Nanobody variants against a Staphylococcaceae DUF4176 protein

The nanobody covers a surface of strands and loops on a DUF4176 domain-containing protein from Staphylococcaceae. Aliphatic and aromatic side chains lie beside acidic loops there, and a stretch near the target's C-terminus completes the site. Every structure and binding effect described here is a computational prediction, not a measurement.

Target sequence: METIGSIIYLKEGSQKLMIINRGPIVEIENQKYMFDYSACKYPIGVVEDEIYYFNEENIDSVIFKGYSDQDEVRFQELFENMKQNLDSEIQRGEVTQQ

Starting nanobody: QVQLVESGGGVVQPGRSLRLSCAASGFTLSSYDMGWYRQAPGKQRELVASIYINVFMINYADSVKGRFTISRDNSKNTMYLQMNSLKPEDTAVYYCAKKARRFSDEAGYWGQGTQVTVSS

A model of the two together, with the target as the first chain:
């Protein structure tokens, strides 16, 4: 799992994105979806309506690996446990790449 | 000024295909969630297909899955609906729309619509 602050390209994109969250939940047509990541455009940062959501399999390349320490290791352990207990009404988001 | 112009409707026999076009002006189509809707006589307008930009998702109504394909050509600022294996129940006025907000099934701006009639 990539860290907050990692800079990546998506398989279908040429825009640098910076990862800002892991496990974001988005409601689309009254259905909740969880994605692996959300990101903003690098170097612009967070702008309203310009946050993108995707999964590990959608990443083409990692240009820069964000900071990681013991807090990140602990987070990823807790995150995996959280995924096992996810609310049944939340589905995995699936990018169709248009 | 935001404008959406649908075209490509017509009268066709069951089993045939049509391709609808939606030319957008006054905004960049690829920056907004977009949809195709239809309204049959005596029925409420229904969502047929959607493109959701920030999640890279395309959704279809169950009644059209596998038969209809939404697409776009960003260089022409145009959205399309390819309608294959048309059935009489697909008869409706078809509207393209700019969604009212991100991730919504609600339309904010509508075109004038284009009539599709499927009859033998």
């Amino acid at each position: 799992m990539e860290t907050i602050g990692s800079i990546i390209y998506l398989k279908e994109g040429s825009q640098k994105l910076m990862i800002i969250n892991r496990g974001p939940i988005v409601e689309i047509e009254n259905q909740k979806y969880m994605f692996d990541y959300s990101a903003c455009k690098y170097p612009i940062g967070v702008v309203e309506d310009e946050i993108y959501y995707f999964n590990e399999e959608n990443i083409d390349s990692v240009i820069f690996k964000g900071y990681s320490d013991q807090d990140e290791v602990r987070f990823q352990e807790l995150f995996e446990n959280m995924k096992q207990n996810l609310d049944s009404e939340i589905q995995r988001g699936e990018v169709t790449q248009q | 000024q935001v404008q959406l112009v649908e075209s490509g409707g017509g009268v066709v026999q069951p089993g045939r295909s049509l391709r609808l076009s939606c030319a957008a002006s006054g905004f960049t189509l690829s920056s907004y969630d977009m949809g195709w809707y239809r309204q049959a006589p005596g029925k409420q307008r229904e969502l047929v297909a959607s493109i959701y930009i920030n999640v890279f998702m395309i959704n279809y109504a169950d009644s059209v899955k596998g038969r209809f394909t939404i697409s776009r050509d960003n260089s022409k600022n145009t959205m399309y609906l390819q309608m294959n294996s048309l059935k009489p129940e697909d008869t409706a006025v078809y509207y393209c729309a700019k969604k009212a907000r991100r991730f919504s099934d609600e339309a904010g701006y509508w075109g004038q619509g284009t009539q599709v009639t499927v009859s033998s």

Numbering is sequential along each chain, without an antibody scheme. Each variant mutates the best nanobody so far, the incumbent, and is compared with it.

The first variant has phenylalanine in place of Asn59 in CDR2 and isoleucine in place of Lys99 in CDR3. Both original residues graze target Glu29, and Asn59 also brushes target Ile28. The pair is predicted to impair binding severely and is dropped. No reliable bound structure emerges, possibly because two hydrophobic side chains make poor neighbours for a carboxylate.

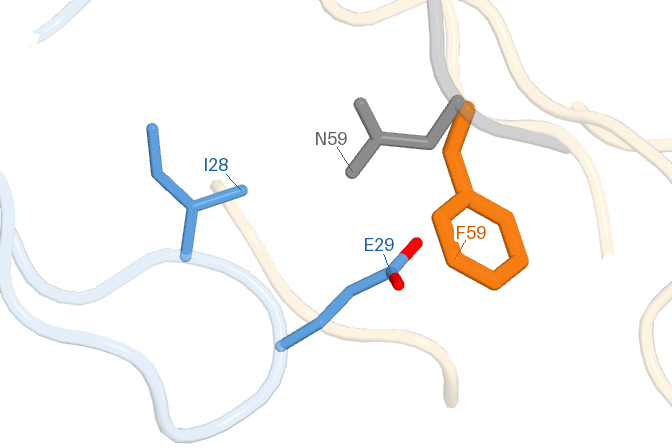
Phenylalanine in place of Asn59 is overlaid on the incumbent's pose near target Ile28 and Glu29, with the old side chain gray, the new one orange and target residues blue. Dashes in these pictures mark polar contacts in a single prediction; the text goes by what most predictions agree on, which may be fewer bonds.

Next come glycine in place of Asn54, aspartate in place of Asn59 and tyrosine in place of Phe103. Asn54 hydrogen-bonds to the target backbone at Asp49, Ile51 and Tyr53, Asn59 lies near target Glu29, and Phe103 rests on target Val26, Ile28 and Tyr53. Together they are predicted to destabilize the complex greatly, so the starting design stays. The binding mode is uncertain; repulsion between the aspartate and Glu29 is one of several possible causes.

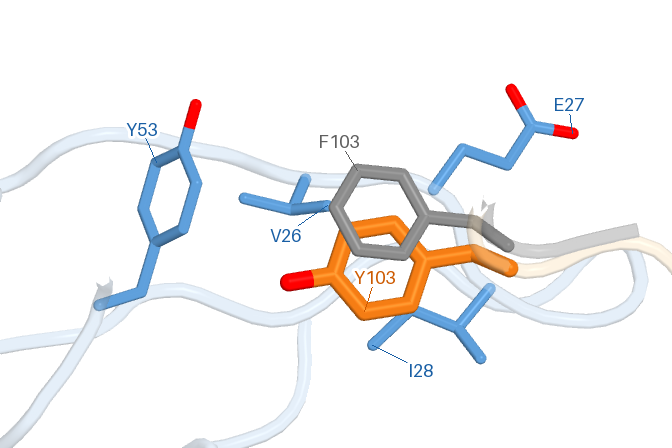
Tyrosine in place of Phe103 is overlaid on the incumbent's pose beside target Val26, Ile28 and Tyr53.

Arginine in place of Asn59 changes only the residue that skims target Ile28 and Glu29. This mutation is predicted to improve binding, and the variant becomes the incumbent. Arg59 forms a salt bridge with Glu29 and a hydrogen bond to target Tyr33. Its length and positive charge probably let it engage groups that asparagine hardly reaches.

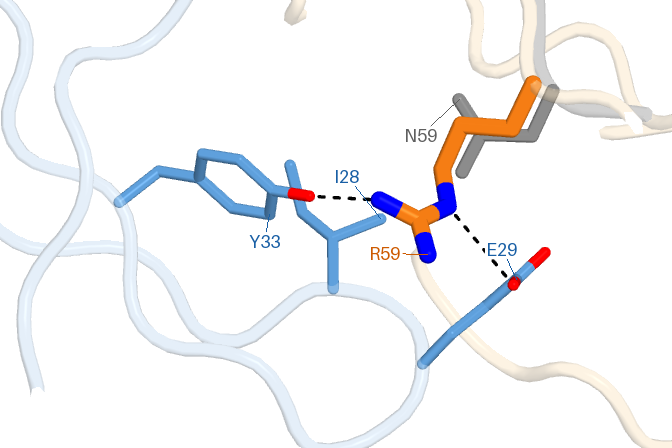
Arginine in place of Asn59 is shown with target Ile28, Glu29 and Tyr33.

Isoleucine in place of Val55 is paired with tyrosine in place of Arg102. Val55 nestles among target Ile28, Phe35 and Tyr53, while Arg102 hydrogen-bonds to the backbone of target Asp49. The combination is predicted to diminish binding sharply and is set aside. With no dependable model of the complex, crowding at position 55 and loss of a positive charge near Asp49 both remain plausible.

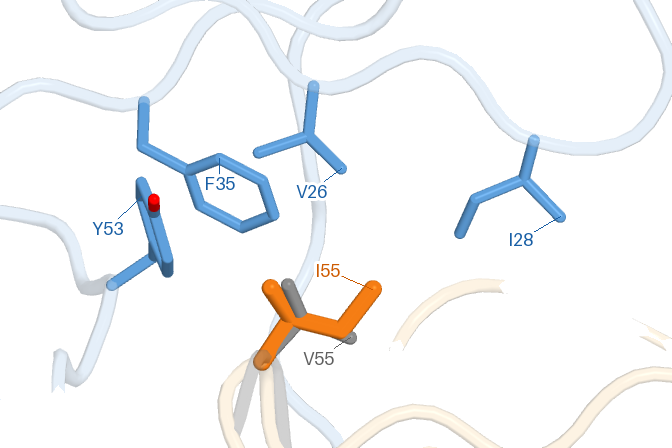
Isoleucine in place of Val55 appears among target Val26, Ile28, Phe35 and Tyr53.

Another variant carries methionine in place of Phe56 and asparagine in place of Arg59. Phe56 contacts target Leu10, Tyr52, Tyr53 and Val95, and Arg59 links target Glu29 and Tyr33. These mutations are predicted to destabilize the complex markedly, and neither is kept. Met56 retains only Leu10 and Val95, and Asn59 makes only glancing contact. Binder Lys99 gains a salt bridge to Glu29, apparently too little to offset the combined losses.

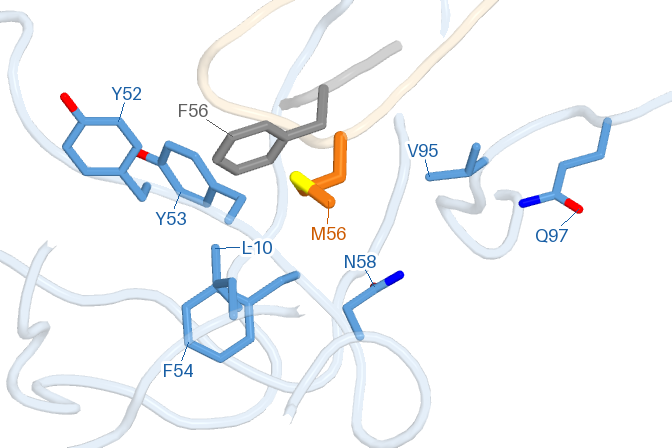
Methionine in place of Phe56 is shown with target Leu10, Tyr52, Tyr53 and Val95.

Glycine in place of Asn54 is then tested alone. The asparagine side chain lies against target Tyr52 and bonds to the backbone of target Asp49 and Ile51. The mutation is predicted to impair binding, leaving the incumbent unchanged. Gly54 preserves the main-chain hydrogen bond with target Tyr53, so the cost probably comes from lost side-chain contacts or a more flexible loop.

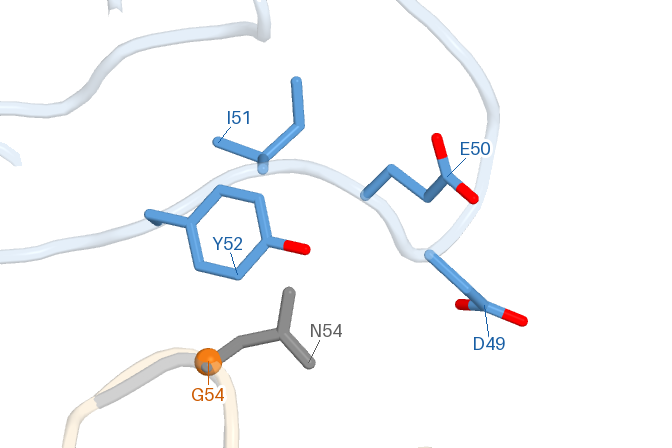
Glycine in place of Asn54 is seen beside target Asp49, Glu50, Ile51 and Tyr52.

Proline in place of Phe56 alters a residue that, besides its ring contacts, pairs its backbone with target Thr96 and Gln97. The change is predicted to diminish binding and is not adopted. Pro56 lies against target Phe54 and Asn58 instead. Binder Arg59 and Lys99 gain polar contacts, but these seem not to repay the lost packing and backbone bonds.

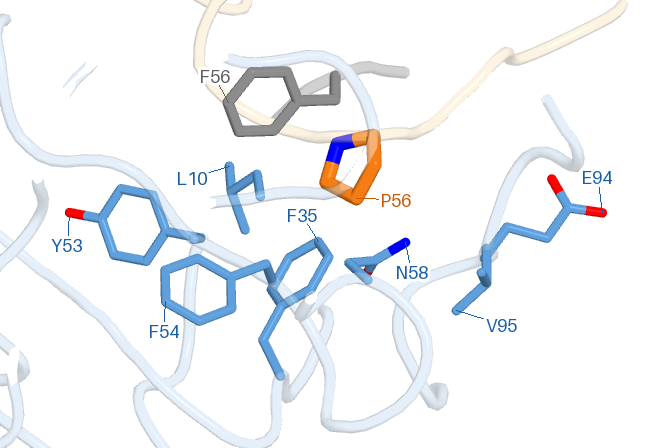
Proline in place of Phe56 is shown with target Leu10, Phe54, Asn58 and Val95.

The following variant combines phenylalanine in place of Tyr52, proline in place of Phe56 and threonine in place of Asp105. Binder Tyr52 touches target Ile28 and hydrogen-bonds to target Glu29, Asp105 also abuts Glu29, and Phe56 has the ring and backbone contacts described above. The set is predicted to stabilize the complex, and all three mutations are carried forward. Phe52 and Thr105 keep their predecessors' packing, Pro56 meets target Phe54 and Asn58 while bonding to target Thr96, and binder Lys99 forms a salt bridge with Glu29. Removing a negative charge beside Glu29 may help, although that mutation is not isolated. Since proline alone is unfavorable, the gain appears to need one or both of its companions.

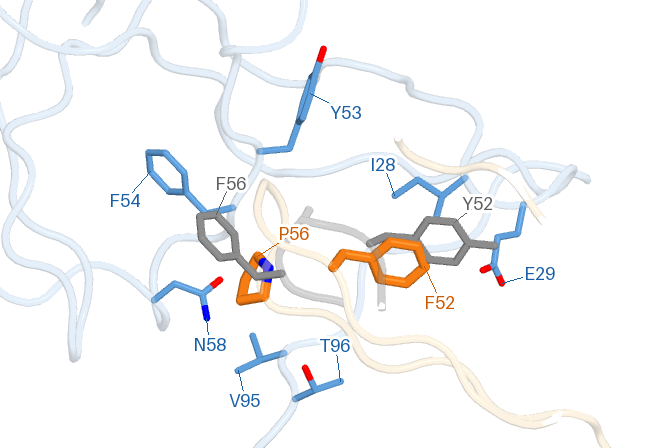
Proline in place of Phe56 and phenylalanine in place of Tyr52 are shown with target Ile28, Glu29, Phe54, Asn58 and Thr96.

Histidine is next put in place of both Asn54, which now bonds to the backbone of target Ile51 and Tyr53, and Lys99, the partner of target Glu29. This is predicted to impair binding heavily, and the incumbent stands. His54 still contacts the target, but His99 does not, and binder Ser50 loses its hydrogen bond to Glu29. Weaker pairing with that glutamate is a likely contributor.

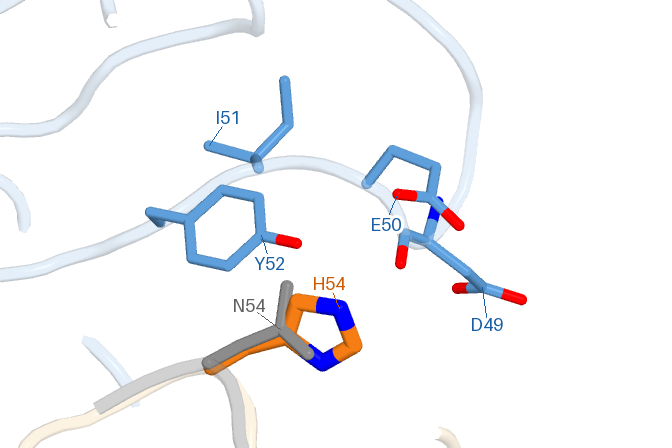
Histidine in place of Asn54 appears with target Asp49, Glu50, Ile51 and Tyr52.

Tyrosine in place of Phe52 comes with glycine in place of Phe103. Both rings touch target Ile28, and Phe103 also covers target Val26 and Tyr53 and pairs with the backbone of target Glu29. The mutations are predicted to destabilize the complex and are discarded. Binder Tyr52 regains its hydrogen bond to Glu29, whereas Gly103 scarcely reaches the target. Lost hydrophobic cover may matter, though either mutation could contribute.

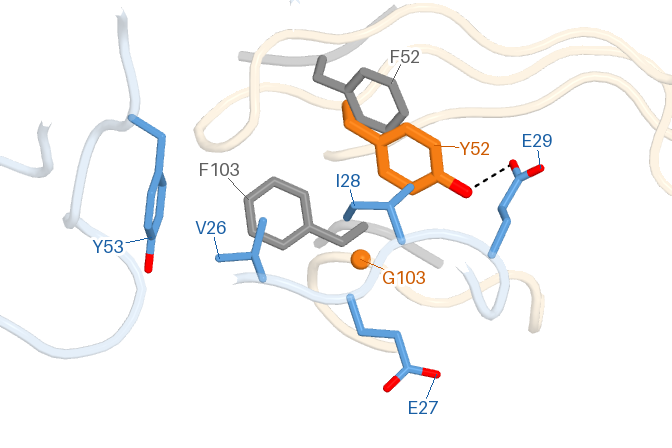
Glycine in place of Phe103 and tyrosine in place of Phe52 are shown with target Val26, Ile28, Glu29 and Tyr53.

Serine in place of binder Ile51, which has no lasting target contact, accompanies glutamine in place of Arg59, which engages target Glu29 and Tyr33. The pair is predicted to diminish binding, so neither is retained. Gln59 keeps the hydrogen bond to Tyr33 but cannot form the salt bridge, suggesting that charge matters here. Ser51 stays out of contact, although it could affect the nanobody's own packing.

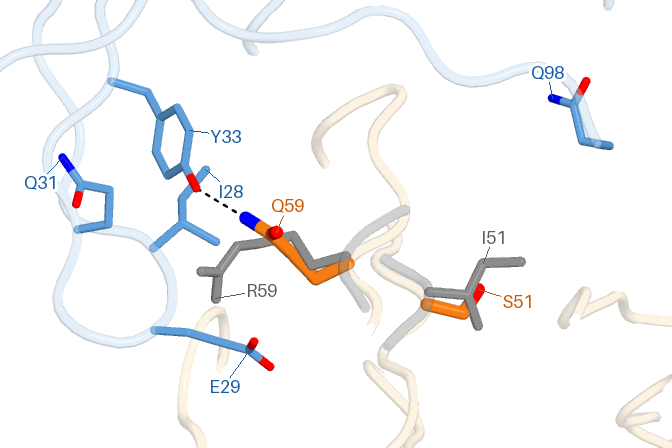
Glutamine in place of Arg59 and serine in place of Ile51 are shown with target Glu29, Gln31 and Tyr33.

A further variant has tyrosine in place of Ser50, a hydrogen-bond partner of target Glu29, and lysine in place of Arg102, which now only grazes target Asp49. It is predicted to destabilize the complex severely and goes no further. No bound arrangement can be trusted, but a large ring may not fit where serine approaches Glu29.

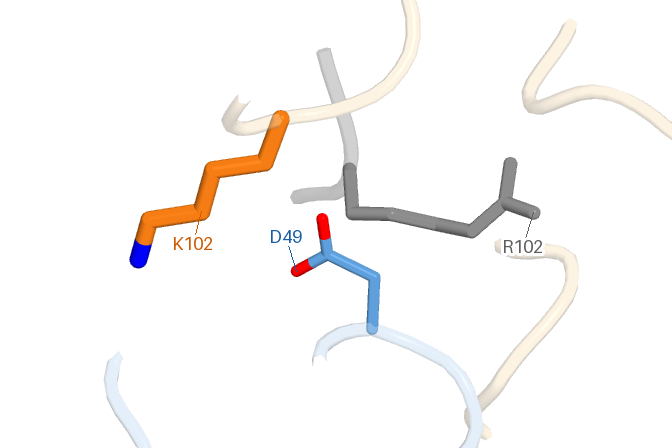
Lysine in place of Arg102 is overlaid on the incumbent's pose near target Asp49.

Glycine in place of Pro56 removes the ring that meets target Phe54 and Asn58. The mutation is predicted to impair binding, and proline stays. Gly56 keeps a main-chain bond with target Thr96 but lacks the packing, and its flexibility may make the loop costlier to order.

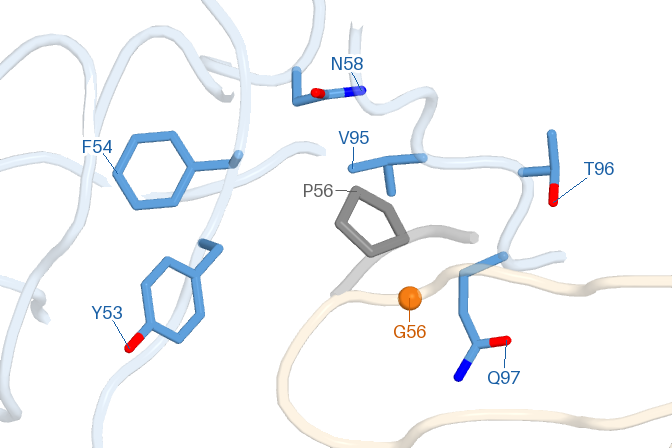
Glycine in place of Pro56 is seen with target Phe54, Asn58 and Thr96.

Asparagine in place of Ser50 and valine in place of Asn54 change side chains that hydrogen-bond to target Glu29 and the backbone of target Ile51, respectively. Jointly they are predicted to diminish binding greatly, and the incumbent holds. The nanobody finds no convincing placement. Valine cannot donate a side-chain hydrogen bond and asparagine may crowd Glu29, but their effects cannot be separated.

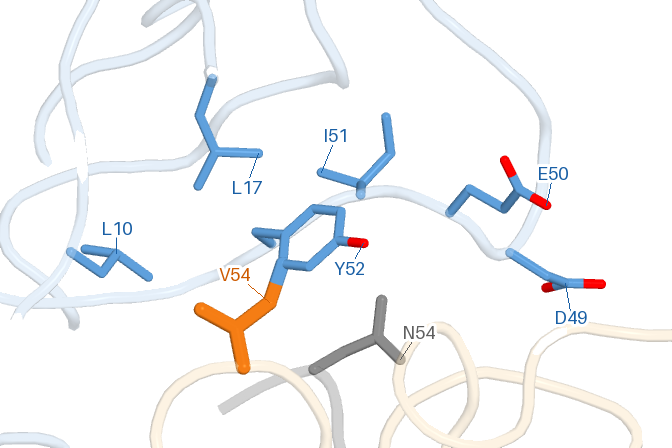
Valine in place of Asn54 is shown with target Asp49, Glu50, Ile51 and Tyr52.

In CDR1, aspartate in place of Ser31 alters a residue with no persistent target contact. The mutation is predicted to leave binding essentially unchanged and is not taken up. Asp31 also stays clear of the target, which presumably explains why its charge is tolerated.

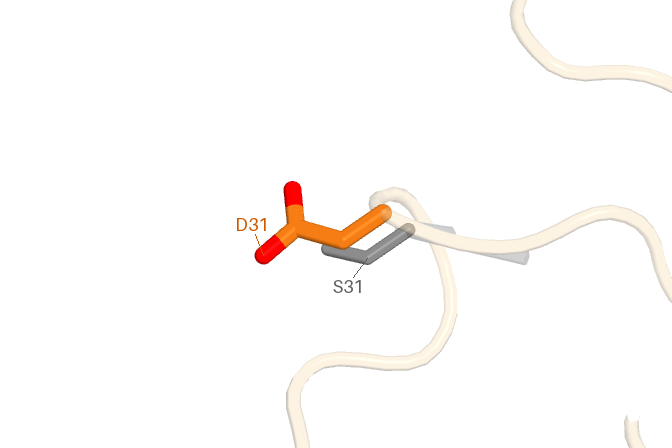
Aspartate in place of Ser31 is shown with no target residue near enough to draw.

Alanine in place of Lys99 shortens the CDR3 side chain that forms a salt bridge with target Glu29. This single mutation is predicted to destabilize the complex strongly, so lysine remains. No reliable complex is available to inspect, but the result suggests that the charge pair is important, consistent with the variants containing isoleucine or histidine here.

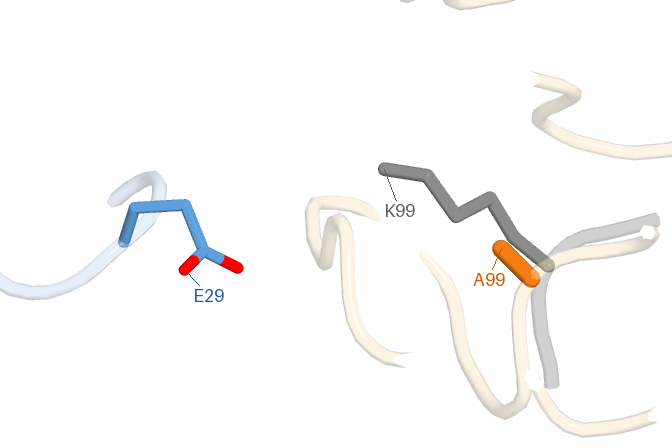
Alanine in place of Lys99 appears beside target Glu29.

Threonine in place of Asn54 is combined with arginine in place of Ser104. Asn54 bonds to the target backbone at Ile51 and Tyr53, while Ser104 just brushes target Glu29. The pair is predicted to impair binding drastically and is rejected. Without a credible bound structure, contacts cannot explain the result.

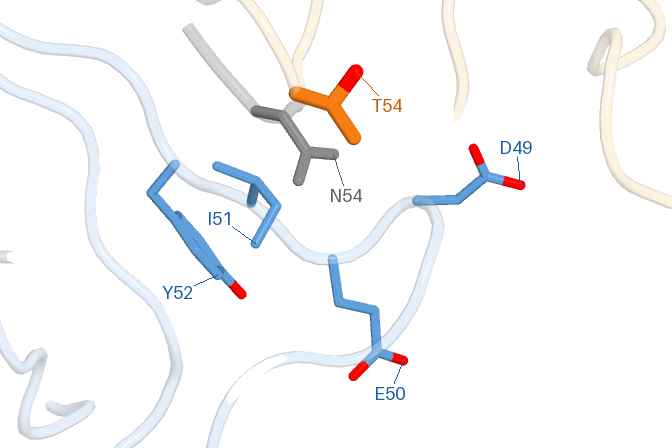
Threonine in place of Asn54 is shown with target Asp49, Glu50, Ile51 and Tyr52.

Tyrosine in place of Phe52, on its own, adds a hydroxyl to the ring lying on target Ile28 and Glu29. It is predicted to diminish binding, and phenylalanine is kept. The tyrosine hydrogen-bonds to Glu29, but binder Arg59 loses its packing on that residue and binder Met57 loses contact with target Gly93. The hydroxyl may disturb its neighbours more than its bond is worth.

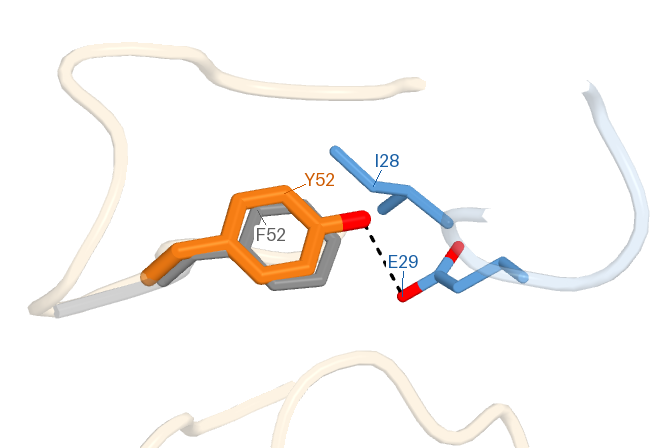
Tyrosine in place of Phe52 is seen against target Ile28 and Glu29.

Alanine in place of Ile53 is tested with tyrosine in place of Asn54. Ile53 makes marginal contact with target Tyr52, and Asn54 bonds to the backbone of target Ile51 and Tyr53. The two mutations are predicted to boost binding, making this variant the incumbent. Tyr54 keeps the main-chain bond to Tyr53 and spreads across target Glu50, Ile51 and Tyr52, while Ala53 has no stable contact. Broader packing plausibly outweighs the lost side-chain hydrogen bond, although alanine may also help the loop settle.

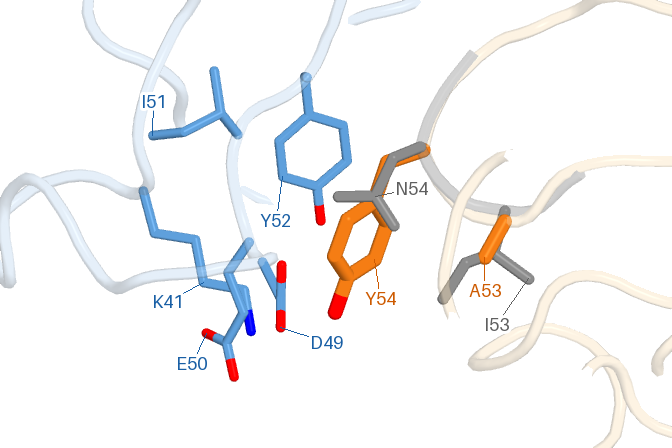
Tyrosine in place of Asn54 and alanine in place of Ile53 are shown with target Glu50, Ile51 and Tyr52.

This variant is the best of the series, differing from the start at Phe52, Ala53, Tyr54, Pro56, Arg59 and Thr105. Together these mutations are predicted to improve binding greatly, with moderate confidence in the modelled interface.

Final nanobody: QVQLVESGGGVVQPGRSLRLSCAASGFTLSSYDMGWYRQAPGKQRELVASIFAYVPMIRYADSVKGRFTISRDNSKNTMYLQMNSLKPEDTAVYYCAKKARRFSTEAGYWGQGTQVTVSS

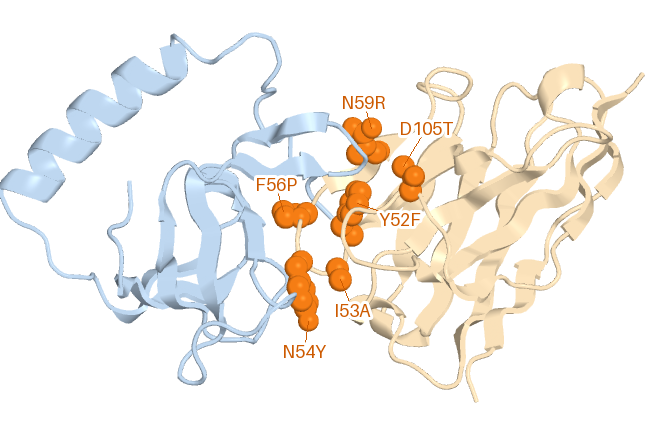
The whole final complex is shown with the target pale blue, the nanobody pale orange and the side chains that differ from the start as orange spheres.

The predictions favor a binder that uses CDR2 and CDR3 to surround target Glu29 with complementary groups. Binder Arg59 and Lys99 supply positive charge, each supported by a single-mutation comparison, and the small Ser50 adds a hydrogen bond. Alongside them, binder Phe52, Val55, Met57 and Phe103 cover the hydrophobic patch around target Ile28, with phenylalanine preferred to tyrosine at position 52. Binder positions 54 and 56 pair with the target backbone at Tyr53 and Thr96 and fare best when their side chains also make contact. Tyrosine and proline serve there in the best design, though each is favored only in combination with other mutations.

The predictions argue against removing either positive charge near Glu29 or putting glycine at binder position 54 or 56. Larger residues at 50 or 55 and replacements for Arg102 or Phe103 also warrant caution, although that evidence comes only from combined mutations.